The target is a YlmC/YmxH family sporulation protein from Paenisporosarcina, with the sequence: MKFTDIQQKEFIEASDGRMLGFVNDARISKENGTIESFFLAEPKKMLELFSGNRPTIVIRLSDIKVIGKDVVIVQSRGSEQG

The starting binder is an antibody Fv: VH: QVQLQESGPGLVKPSETLSLTCTVSGGSDDDDYYFWGWIRQPPGKGLEWIGSILDEDLILYNPSLKSRVTISVDTSKNQFSLKMNSMTAADTAVYYCARITFNFKRIGSRHGHIYTDYWGQGTLVTVSS VL: QSALTQPPSVSGAPGQRVAISCTGSSADVIMEYSVHWYQQLPRTAPKLLIYGNDIRPSGVPDRFSGSQSGTSASLVITGLQPEDEADYFCQSLDRREGAHVFGTGTKVTVL

The two are predicted to dock like this:
């Protein structure tokens, strides 16, 4: 799977169906070069000119439960920082 | 056309474990995502969601019941199951299996719609000695 | 601590209009998530009646309609028929726990 393939899939929270957005960046481990997490942005709101103060949604690879054709279903531990 | 049928014992002794199975027939797993759920209704009372399963890696539980509930799926048999430990008289209810639709492809909503589109007939489980 | 409160009962004569309210205990229950409605005829399983606040599935008569405003949702039945005598439940989500929550239920009686 290419990074551009996953960028075209909408991330969905399993517990409440919230549309979390699409991958626009990733965190890579300096130690081993693996992807640790994805950063999500909503498609239309990336074009907003005012502030970048909106919280960026971060999804760790362990949060990903289903990679489907059009969606990625995640189960995060709510909004908790763990 | 999806059909859901509960099976299992109708009588459980206090402190014992309830075990129910739901057999799914009809329908297809096309592009939509369906969770398979359990919902209960004490006689003459309202409905309580117990939990839902997409697959063995994605299971959602009602937090009030999570400590004593296990939901599992057997795709080779088109079945999913409920186990509920430490049954008491308060757990006497009709137990429904259900298909829960996650409809998130559409419409100006900021959240997908999550609703139950098919229900089993229900099976009464009585907790009594 | 019911998250969704409904009147215990409403009644109307055939042909009349009845409305069933579904009120969230907080804004987190209804304002953020859509409300769905189920009809439960006597001694039967519930059946989906309305989803997404106001969308009727195929086969549901247009005399059933739903709406949402603020912390409250409403199911309206116009042209009330004897076969509409049933229990009606609303359903939504609890934002913090991601739990499905059902309303307390409303018995509709046709006079």
């Amino acid at each position: 799977m290419k990074f551009t393939d996953i960028q075209q899939k909408e991330f969905i929270e399993a517990s409440d169906g919230r549309m979390l957005g699409f991958v626009n960046d990733a965190r890579i481990s300096k130690e081993n070069g693996t992807i640790e997490s994805f950063f999500l942005a909503e498609p239309k709101k990336m074009l907003e000119l005012f502030s970048g103060n909106r919280p960026t949604i971060v999804i760790r690879l362990s949060d990903i439960k289903v990679i489907g054709k059009d969606v990625v279903i995640v189960q995060s531990r709510g909004s908790e920082q763990g | 056309q999806v059909q859901l049928q509960e099976s299992g014992p109708g009588l459980v002794k206090p402190s014992e474990t309830l075990s129910l199975t739901c057999t799914v027939s009809g329908g297809s797993d096309d592009d939509d995502y369906y969770f398979w759920g359990w919902i209960r209704q004490p006689p003459g009372k309202g409905l309580e969601w117990i939990g839902s399963i997409l697959d063995e890696d994605l299971i959602l539980y009602n937090p009030s019941l999570k400590s004593r509930v296990t939901i599992s799926v057997d795709t080779s048999k088109n079945q999913f199951s409920l186990k509920m430990n430490s049954m008491t008289a308060a757990d006497t209810a009709v137990y429904y299996c259900a298909r829960i639709t996650f409809n998130f492809k559409r419409i100006g909503s900021r959240h997908g719609h999550i609703y139950t589109d098919y229900w089993g007939q229900g099976t009464l489980v009585t907790v009594s000695s | 601590q019911s998250a969704l409160t409904q009147p215990p009962s409403v009644s109307g004569a055939p042909g009349q209009r009845v409305a069933i309210s579904c009120t969230g205990s907080s804004a987190d229950v209804i304002m953020e998530y859509s409300v769905h409605w189920y009809q439960q005829l006597p001694r039967t399983a519930p059946k989906l009646l309305i989803y997404g606040n106001d969308i009727r599935p195929s086969g549901v008569p247009d005399r059933f309609s739903g709406s949402q405003s603020g912390t409250s949702a409403s199911l309206v039945i116009t042209g009330l028929q004897p076969e509409d005598e049933a229990d009606y439940f609303c359903q939504s989500l609890d934002r913090r726990e991601g739990a499905h929550v059902f309303g307390t239920g409303t018995k509709v009686t046709v006079l």

The site has a hydrophobic face, formed by target strand residues Ile12, Val66, Val71 and Ile73, and a more polar loop running from Ala14 to Met19. The heavy chain initially contacts both, while the light chain meets the loop at Asp16. Residues are numbered sequentially along each chain, not by an antibody scheme. All structures and binding outcomes described here come from computation rather than experiment.

## Candidate 1: heavy-chain F102I and F104G

In CDR-H3, Phe102 rests against target Ala14, and Phe104 covers target Ile12 and Val71. With both replaced, predicted binding is weaker than for the starting design, which remains the baseline. The complex cannot be modelled reliably. Loss of aromatic surface over the hydrophobic face is a plausible cause, but the effects of the two mutations cannot be separated.

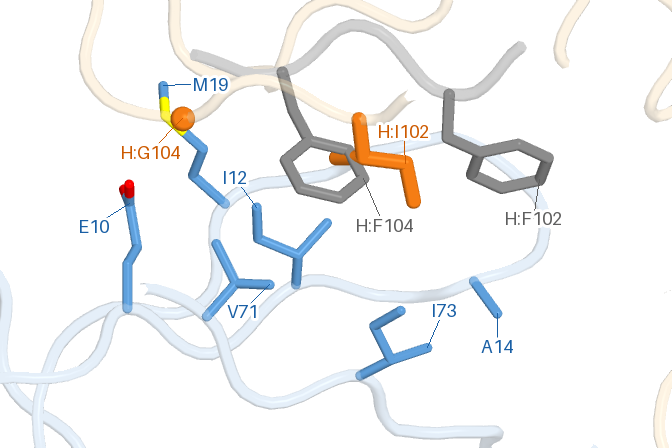
Heavy-chain F102I and F104G, with old side chains in gray, new ones in orange, and target residues including Ile12, Ala14 and Val71 in blue. Here and below, any dashes link polar atoms that lie close in one sampled model; the text follows the consensus of the predictions, so the two can differ.

## Candidate 2: heavy-chain G112M

This mutation adds a long side chain at CDR-H3 Gly112, which forms a main-chain hydrogen bond with the backbone of target Gly17. Predicted affinity falls. No dependable bound structure emerges, though methionine may simply be too large where the backbones approach so closely.

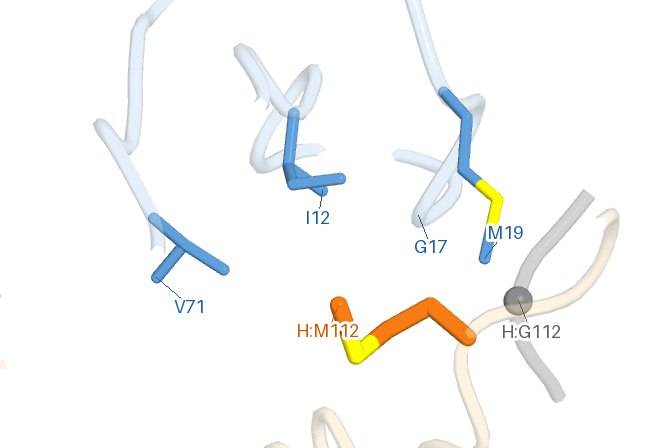
Heavy-chain G112M with target Ile12, Gly17, Met19 and Val71.

## Candidate 3: heavy-chain L60S

Leu60 in CDR-H2 lies against target Ser15. Changing it to serine is expected to reduce affinity. The new contacts are uncertain, but a small polar side chain probably cannot cover this part of the target loop as leucine does.

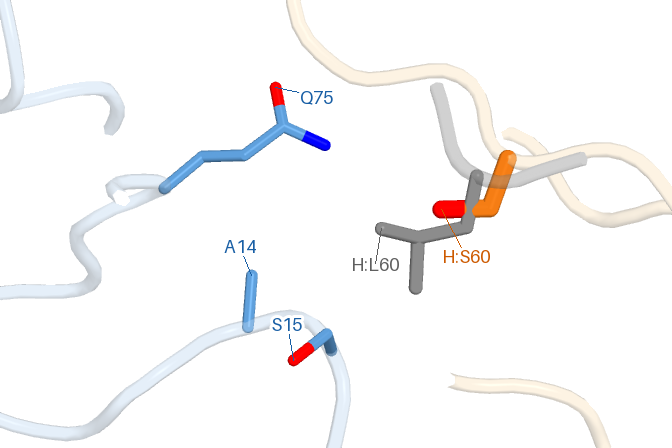
Heavy-chain L60S with target Ala14, Ser15 and Gln75.

## Candidate 4: heavy-chain L60I

The same leucine, beside target Ser15, now becomes its isomer. Predicted affinity is about the same, and the baseline keeps leucine. Ile60 contacts target Ala14 instead. Together with the serine result, this suggests that hydrophobic bulk matters more here than exact shape.

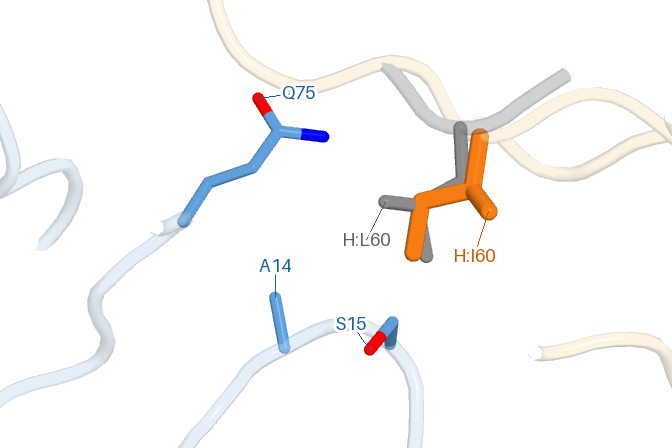
Heavy-chain L60I with target Ala14, Ser15 and Gln75.

## Candidate 5: heavy-chain F35W and K105E

Phe35 in CDR-H1 only grazes target Ala14, as Lys105 in CDR-H3 does target Asp70. Predicted binding is weaker for the double mutant, and its placement on the target is uncertain. The larger ring could crowd its surroundings, or the glutamate could be repelled by Asp70, but neither mutation is tested alone.

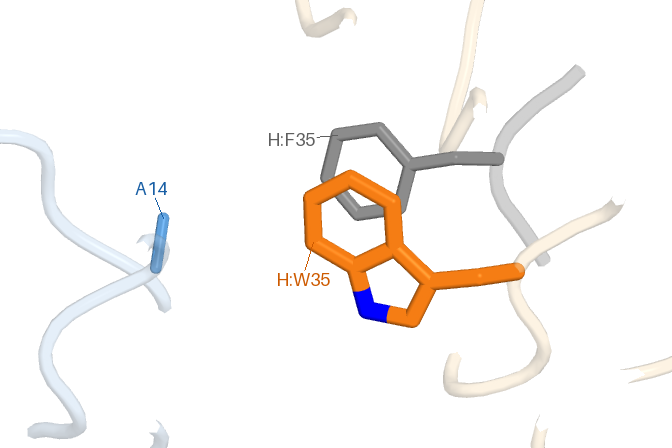
Heavy-chain F35W with target Ala14.

## Candidate 6: heavy-chain F102Y and S109Y

Tyrosines replace Phe102, which contacts target Ala14, and Ser109, a CDR-H3 residue that skims target Met19. Predicted affinity holds roughly level, so neither is kept. Tyr102 hydrogen-bonds to the backbone of target Ala14 and lies against Ala14 and Gly17, while Tyr109 remains marginal to Met19. Heavy-chain His111 loses its contact with target Arg18, which may offset the new bond.

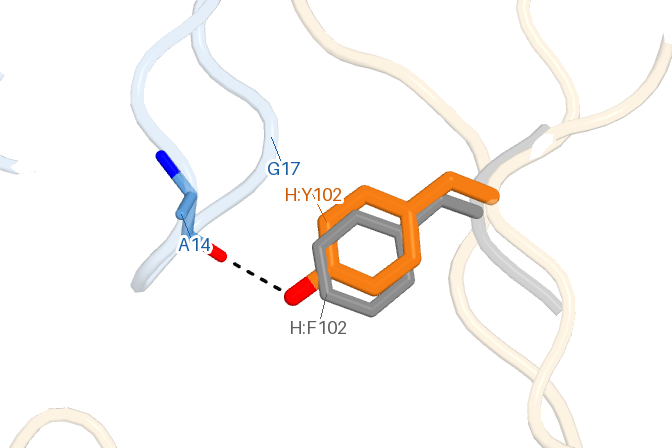
Heavy-chain F102Y with target Ala14 and Gly17.

## Candidate 7: heavy-chain D55N and G112A

Asp55 in CDR-H2 has slight contact with target Val66, and Gly112 makes the backbone bond to target Gly17. The two mutations together are expected to enhance affinity, and this candidate becomes the baseline.

Ala112 preserves the bond and also packs against Gly17, while neighboring heavy-chain His111 gains contacts with target Asp16 and Gly17. Asn55 only brushes target Lys65 and Val66. A methyl group may fill a space too small for methionine, although removing the charge at position 55 could also contribute.

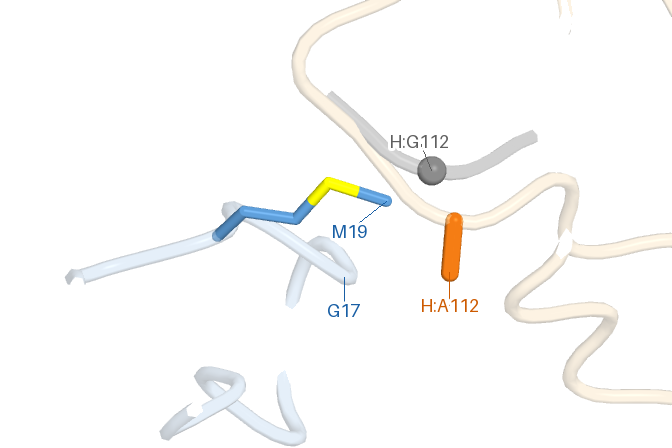
Heavy-chain G112A with target Gly17 and Met19.

## Candidate 8: heavy-chain F104W and light-chain E32D

This candidate enlarges heavy-chain Phe104, over target Ile12 and Val71, and shortens light-chain Glu32, a CDR-L1 residue without persistent target contact. Predicted binding is essentially unchanged, and the baseline stands. Trp104 covers the same residues, Asp32 stays unengaged, and heavy-chain His111 loses contact with target Asp16. The extra ring area appears to find no new partner.

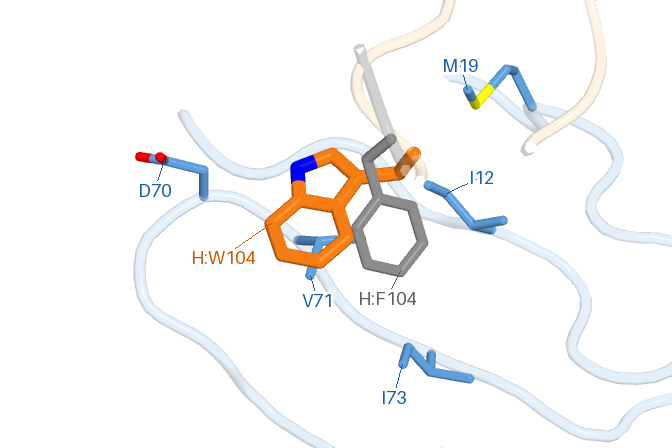
Heavy-chain F104W with target Ile12, Asp70, Val71 and nearby residues.

## Candidate 9: heavy-chain Y33I and light-chain L93I

Heavy-chain Tyr33 in CDR-H1 spans target Val66, Val71 and Ile73, while light-chain Leu93 in CDR-L3 sits against target Asp16. Isoleucine at both positions leaves predicted affinity similar, and the pair is not adopted. Ile33 reaches only Ile73, Ile93 keeps the Asp16 contact, and heavy-chain His111 loses its own with Asp16. A smaller hydrophobic residue seems tolerable on the strand face, unless the light-chain mutation is compensating.

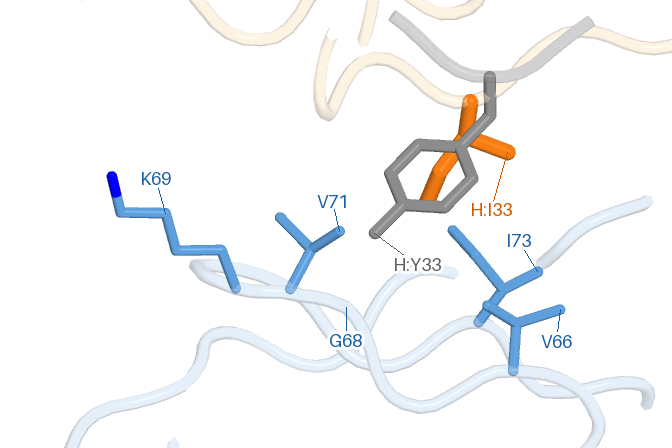
Heavy-chain Y33I with target Val66, Val71, Ile73 and nearby residues.

## Candidate 10: heavy-chain R110G

Arg110 in CDR-H3 pairs with target Met19 through a hydrogen bond between their backbones. Removing its side chain makes little difference to predicted binding, and the baseline retains arginine. Gly110 forms the same bond, suggesting that this position contributes chiefly through its main chain.

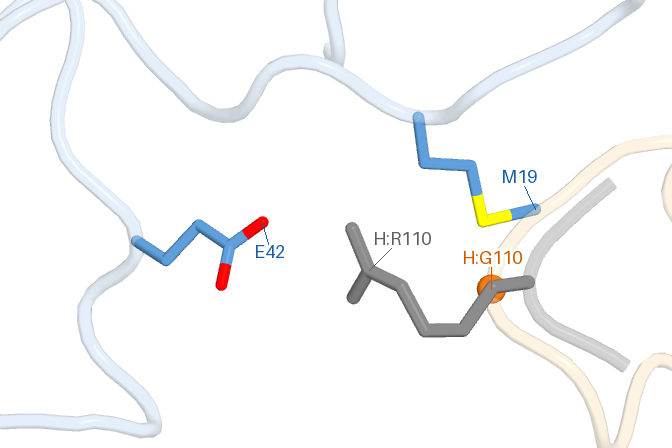
Heavy-chain R110G with target Met19 and Glu42.

## Candidate 11: heavy-chain F104Y

The mutation adds a hydroxyl to the ring covering target Ile12 and Val71. Predicted affinity rises, and Tyr104 enters the baseline. It retains both hydrophobic contacts and now touches and hydrogen-bonds to target Asp70, although heavy-chain His111 loses contact with target Asp16. The gain probably comes from reaching a polar partner at the edge of the hydrophobic face, a bond that neither phenylalanine nor tryptophan makes.

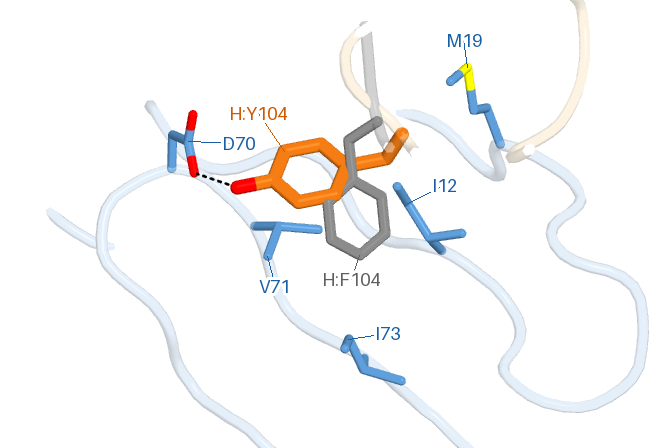
Heavy-chain F104Y with target Ile12, Asp70, Val71 and nearby residues.

## Candidate 12: heavy-chain Y33R

Arginine replaces the tyrosine lying across target Val66, Val71 and Ile73. Predicted binding is far weaker. Arg33 makes no lasting contact, and the backbone hydrogen bond from heavy-chain Ile59 to target Gln75 disappears. Since isoleucine is tolerated in candidate 9, the likely problem is placing a charge against a nonpolar surface, more than losing the ring.

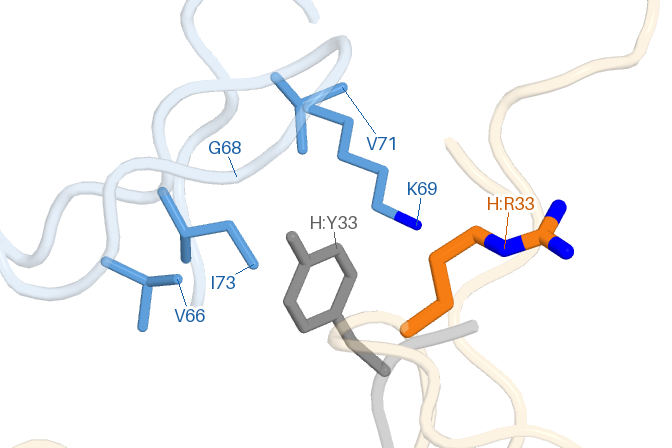
Heavy-chain Y33R with target Val66, Val71, Ile73 and nearby residues.

## Candidate 13: light-chain Y33R and L93I

Light-chain Tyr33, in CDR-L1, touches and hydrogen-bonds to target Asp16, which Leu93 also contacts. With both mutated, predicted binding is stronger, and the pair is carried into the baseline.

Arg33 has no consistent target contact, so there is no evidence of a salt bridge. Ile93 stays against Asp16, and light-chain Arg95 gains a backbone hydrogen bond to target Arg77. A shift in CDR-L3 or longer-range attraction to Asp16 might explain the gain. L93I also appears in candidate 9 without a net benefit, but neither mutation is tested alone.

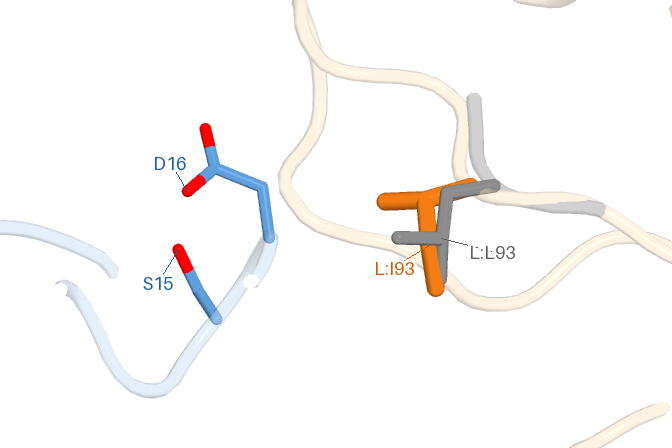
Light-chain L93I with target Ser15 and Asp16.

## Candidate 14: light-chain R95Q

Arg95 in CDR-L3 rests on target Asp16 and makes the backbone bond to target Arg77. With glutamine there, predicted affinity scarcely moves, and arginine is retained. Gln95 has only glancing contact with target Asp16 and Arg18. The arginine's interactions thus seem dispensable, which cautions against attributing the previous gain to its Arg77 bond.

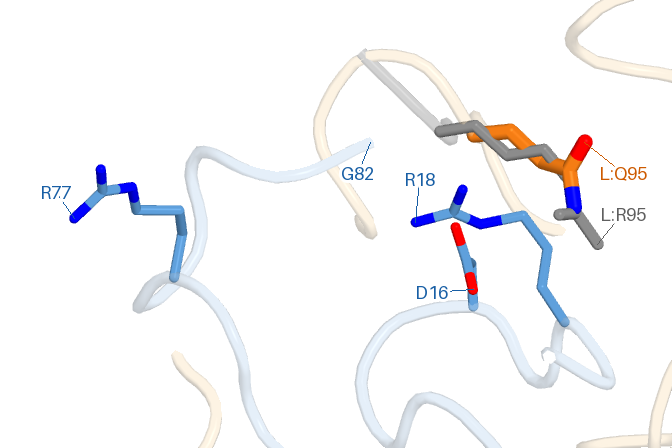
Light-chain R95Q with target Asp16, Arg18, Arg77 and Gly82.

## Candidate 15: light-chain G98D

Gly98 in CDR-L3 lies just within reach of target Ser15 and Arg77. Aspartate is expected to leave affinity much as it is, and is not adopted. Asp98 contacts Ser15 and forms a salt bridge with Arg77, but it also approaches the negative charge of target Asp16, and light-chain Arg95 loses its bond to Arg77. These effects may cancel.

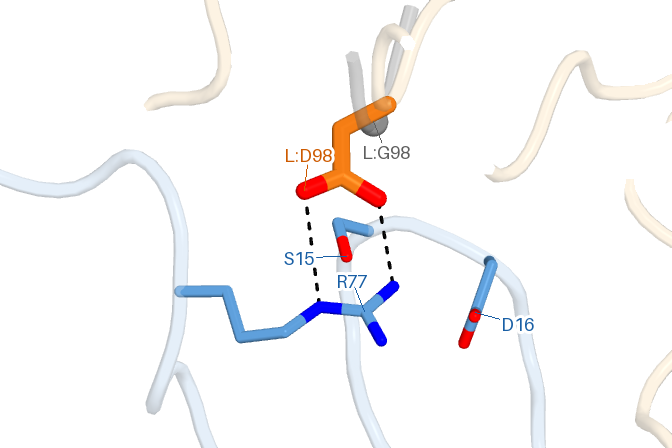
Light-chain G98D with target Ser15, Asp16 and Arg77.

## Candidate 16: heavy-chain F102P

In the baseline, Phe102 nestles among target Ile12, Ala14, Gly17 and Ile73, linking the strands and the loop. Predicted affinity falls sharply with proline, which holds no stable target contact. Heavy-chain Ile59, Leu60 and Lys66 also lose their respective interactions with target Gln75, Ala14 and Gly78, although heavy-chain Asn55 gains a hydrogen bond to the backbone of target Lys65. Such widespread changes suggest that removing the ring and constraining the CDR-H3 backbone alters how the heavy chain sits.

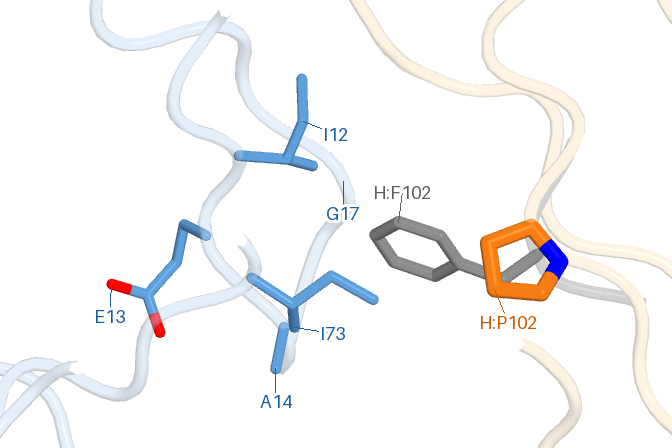
Heavy-chain F102P with target Ile12, Glu13, Ala14, Gly17 and Ile73.

## The final design

Candidate 13 is the best design overall, with far stronger predicted binding than the start and a confidently modelled interface. It carries heavy-chain D55N, F104Y and G112A, and light-chain Y33R and L93I.

Its sequence is: VH: QVQLQESGPGLVKPSETLSLTCTVSGGSDDDDYYFWGWIRQPPGKGLEWIGSILNEDLILYNPSLKSRVTISVDTSKNQFSLKMNSMTAADTAVYYCARITFNYKRIGSRHAHIYTDYWGQGTLVTVSS VL: QSALTQPPSVSGAPGQRVAISCTGSSADVIMERSVHWYQQLPRTAPKLLIYGNDIRPSGVPDRFSGSQSGTSASLVITGLQPEDEADYFCQSIDRREGAHVFGTGTKVTVL

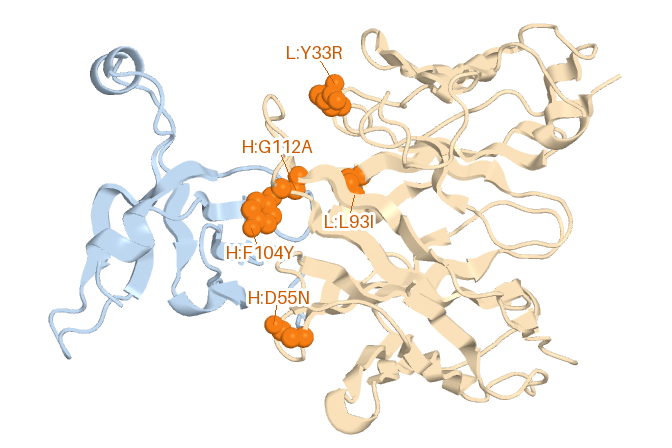
The final complex, with the target in pale blue, the binder in pale orange and side chains that differ from the start as orange spheres.

## What the target wants from a binder

The predictions favor hydrophobic coverage of target Ile12, Ala14, Val66, Val71 and Ile73 by the heavy chain. That means an aromatic ring at position 102, tyrosine or possibly isoleucine at 33, and leucine or isoleucine at 60. At 104, tyrosine fares best, probably because it also bonds to target Asp70.

Along the target loop, the models favor backbone pairing of heavy-chain 110 and 112 with target Met19 and Gly17, with a small residue such as alanine at 112. That alanine is supported only jointly with heavy-chain Asn55, as light-chain Arg33 is with light-chain Ile93, which contacts target Asp16.

The predictions disfavor arginine at heavy-chain 33, serine at 60, proline at 102, a long side chain at 112, and removal of both rings at 102 and 104. Heavy-chain F35W with K105E is likewise unfavorable. A new hydrogen bond or salt bridge need not raise predicted affinity when it displaces another contact or brings like charges together.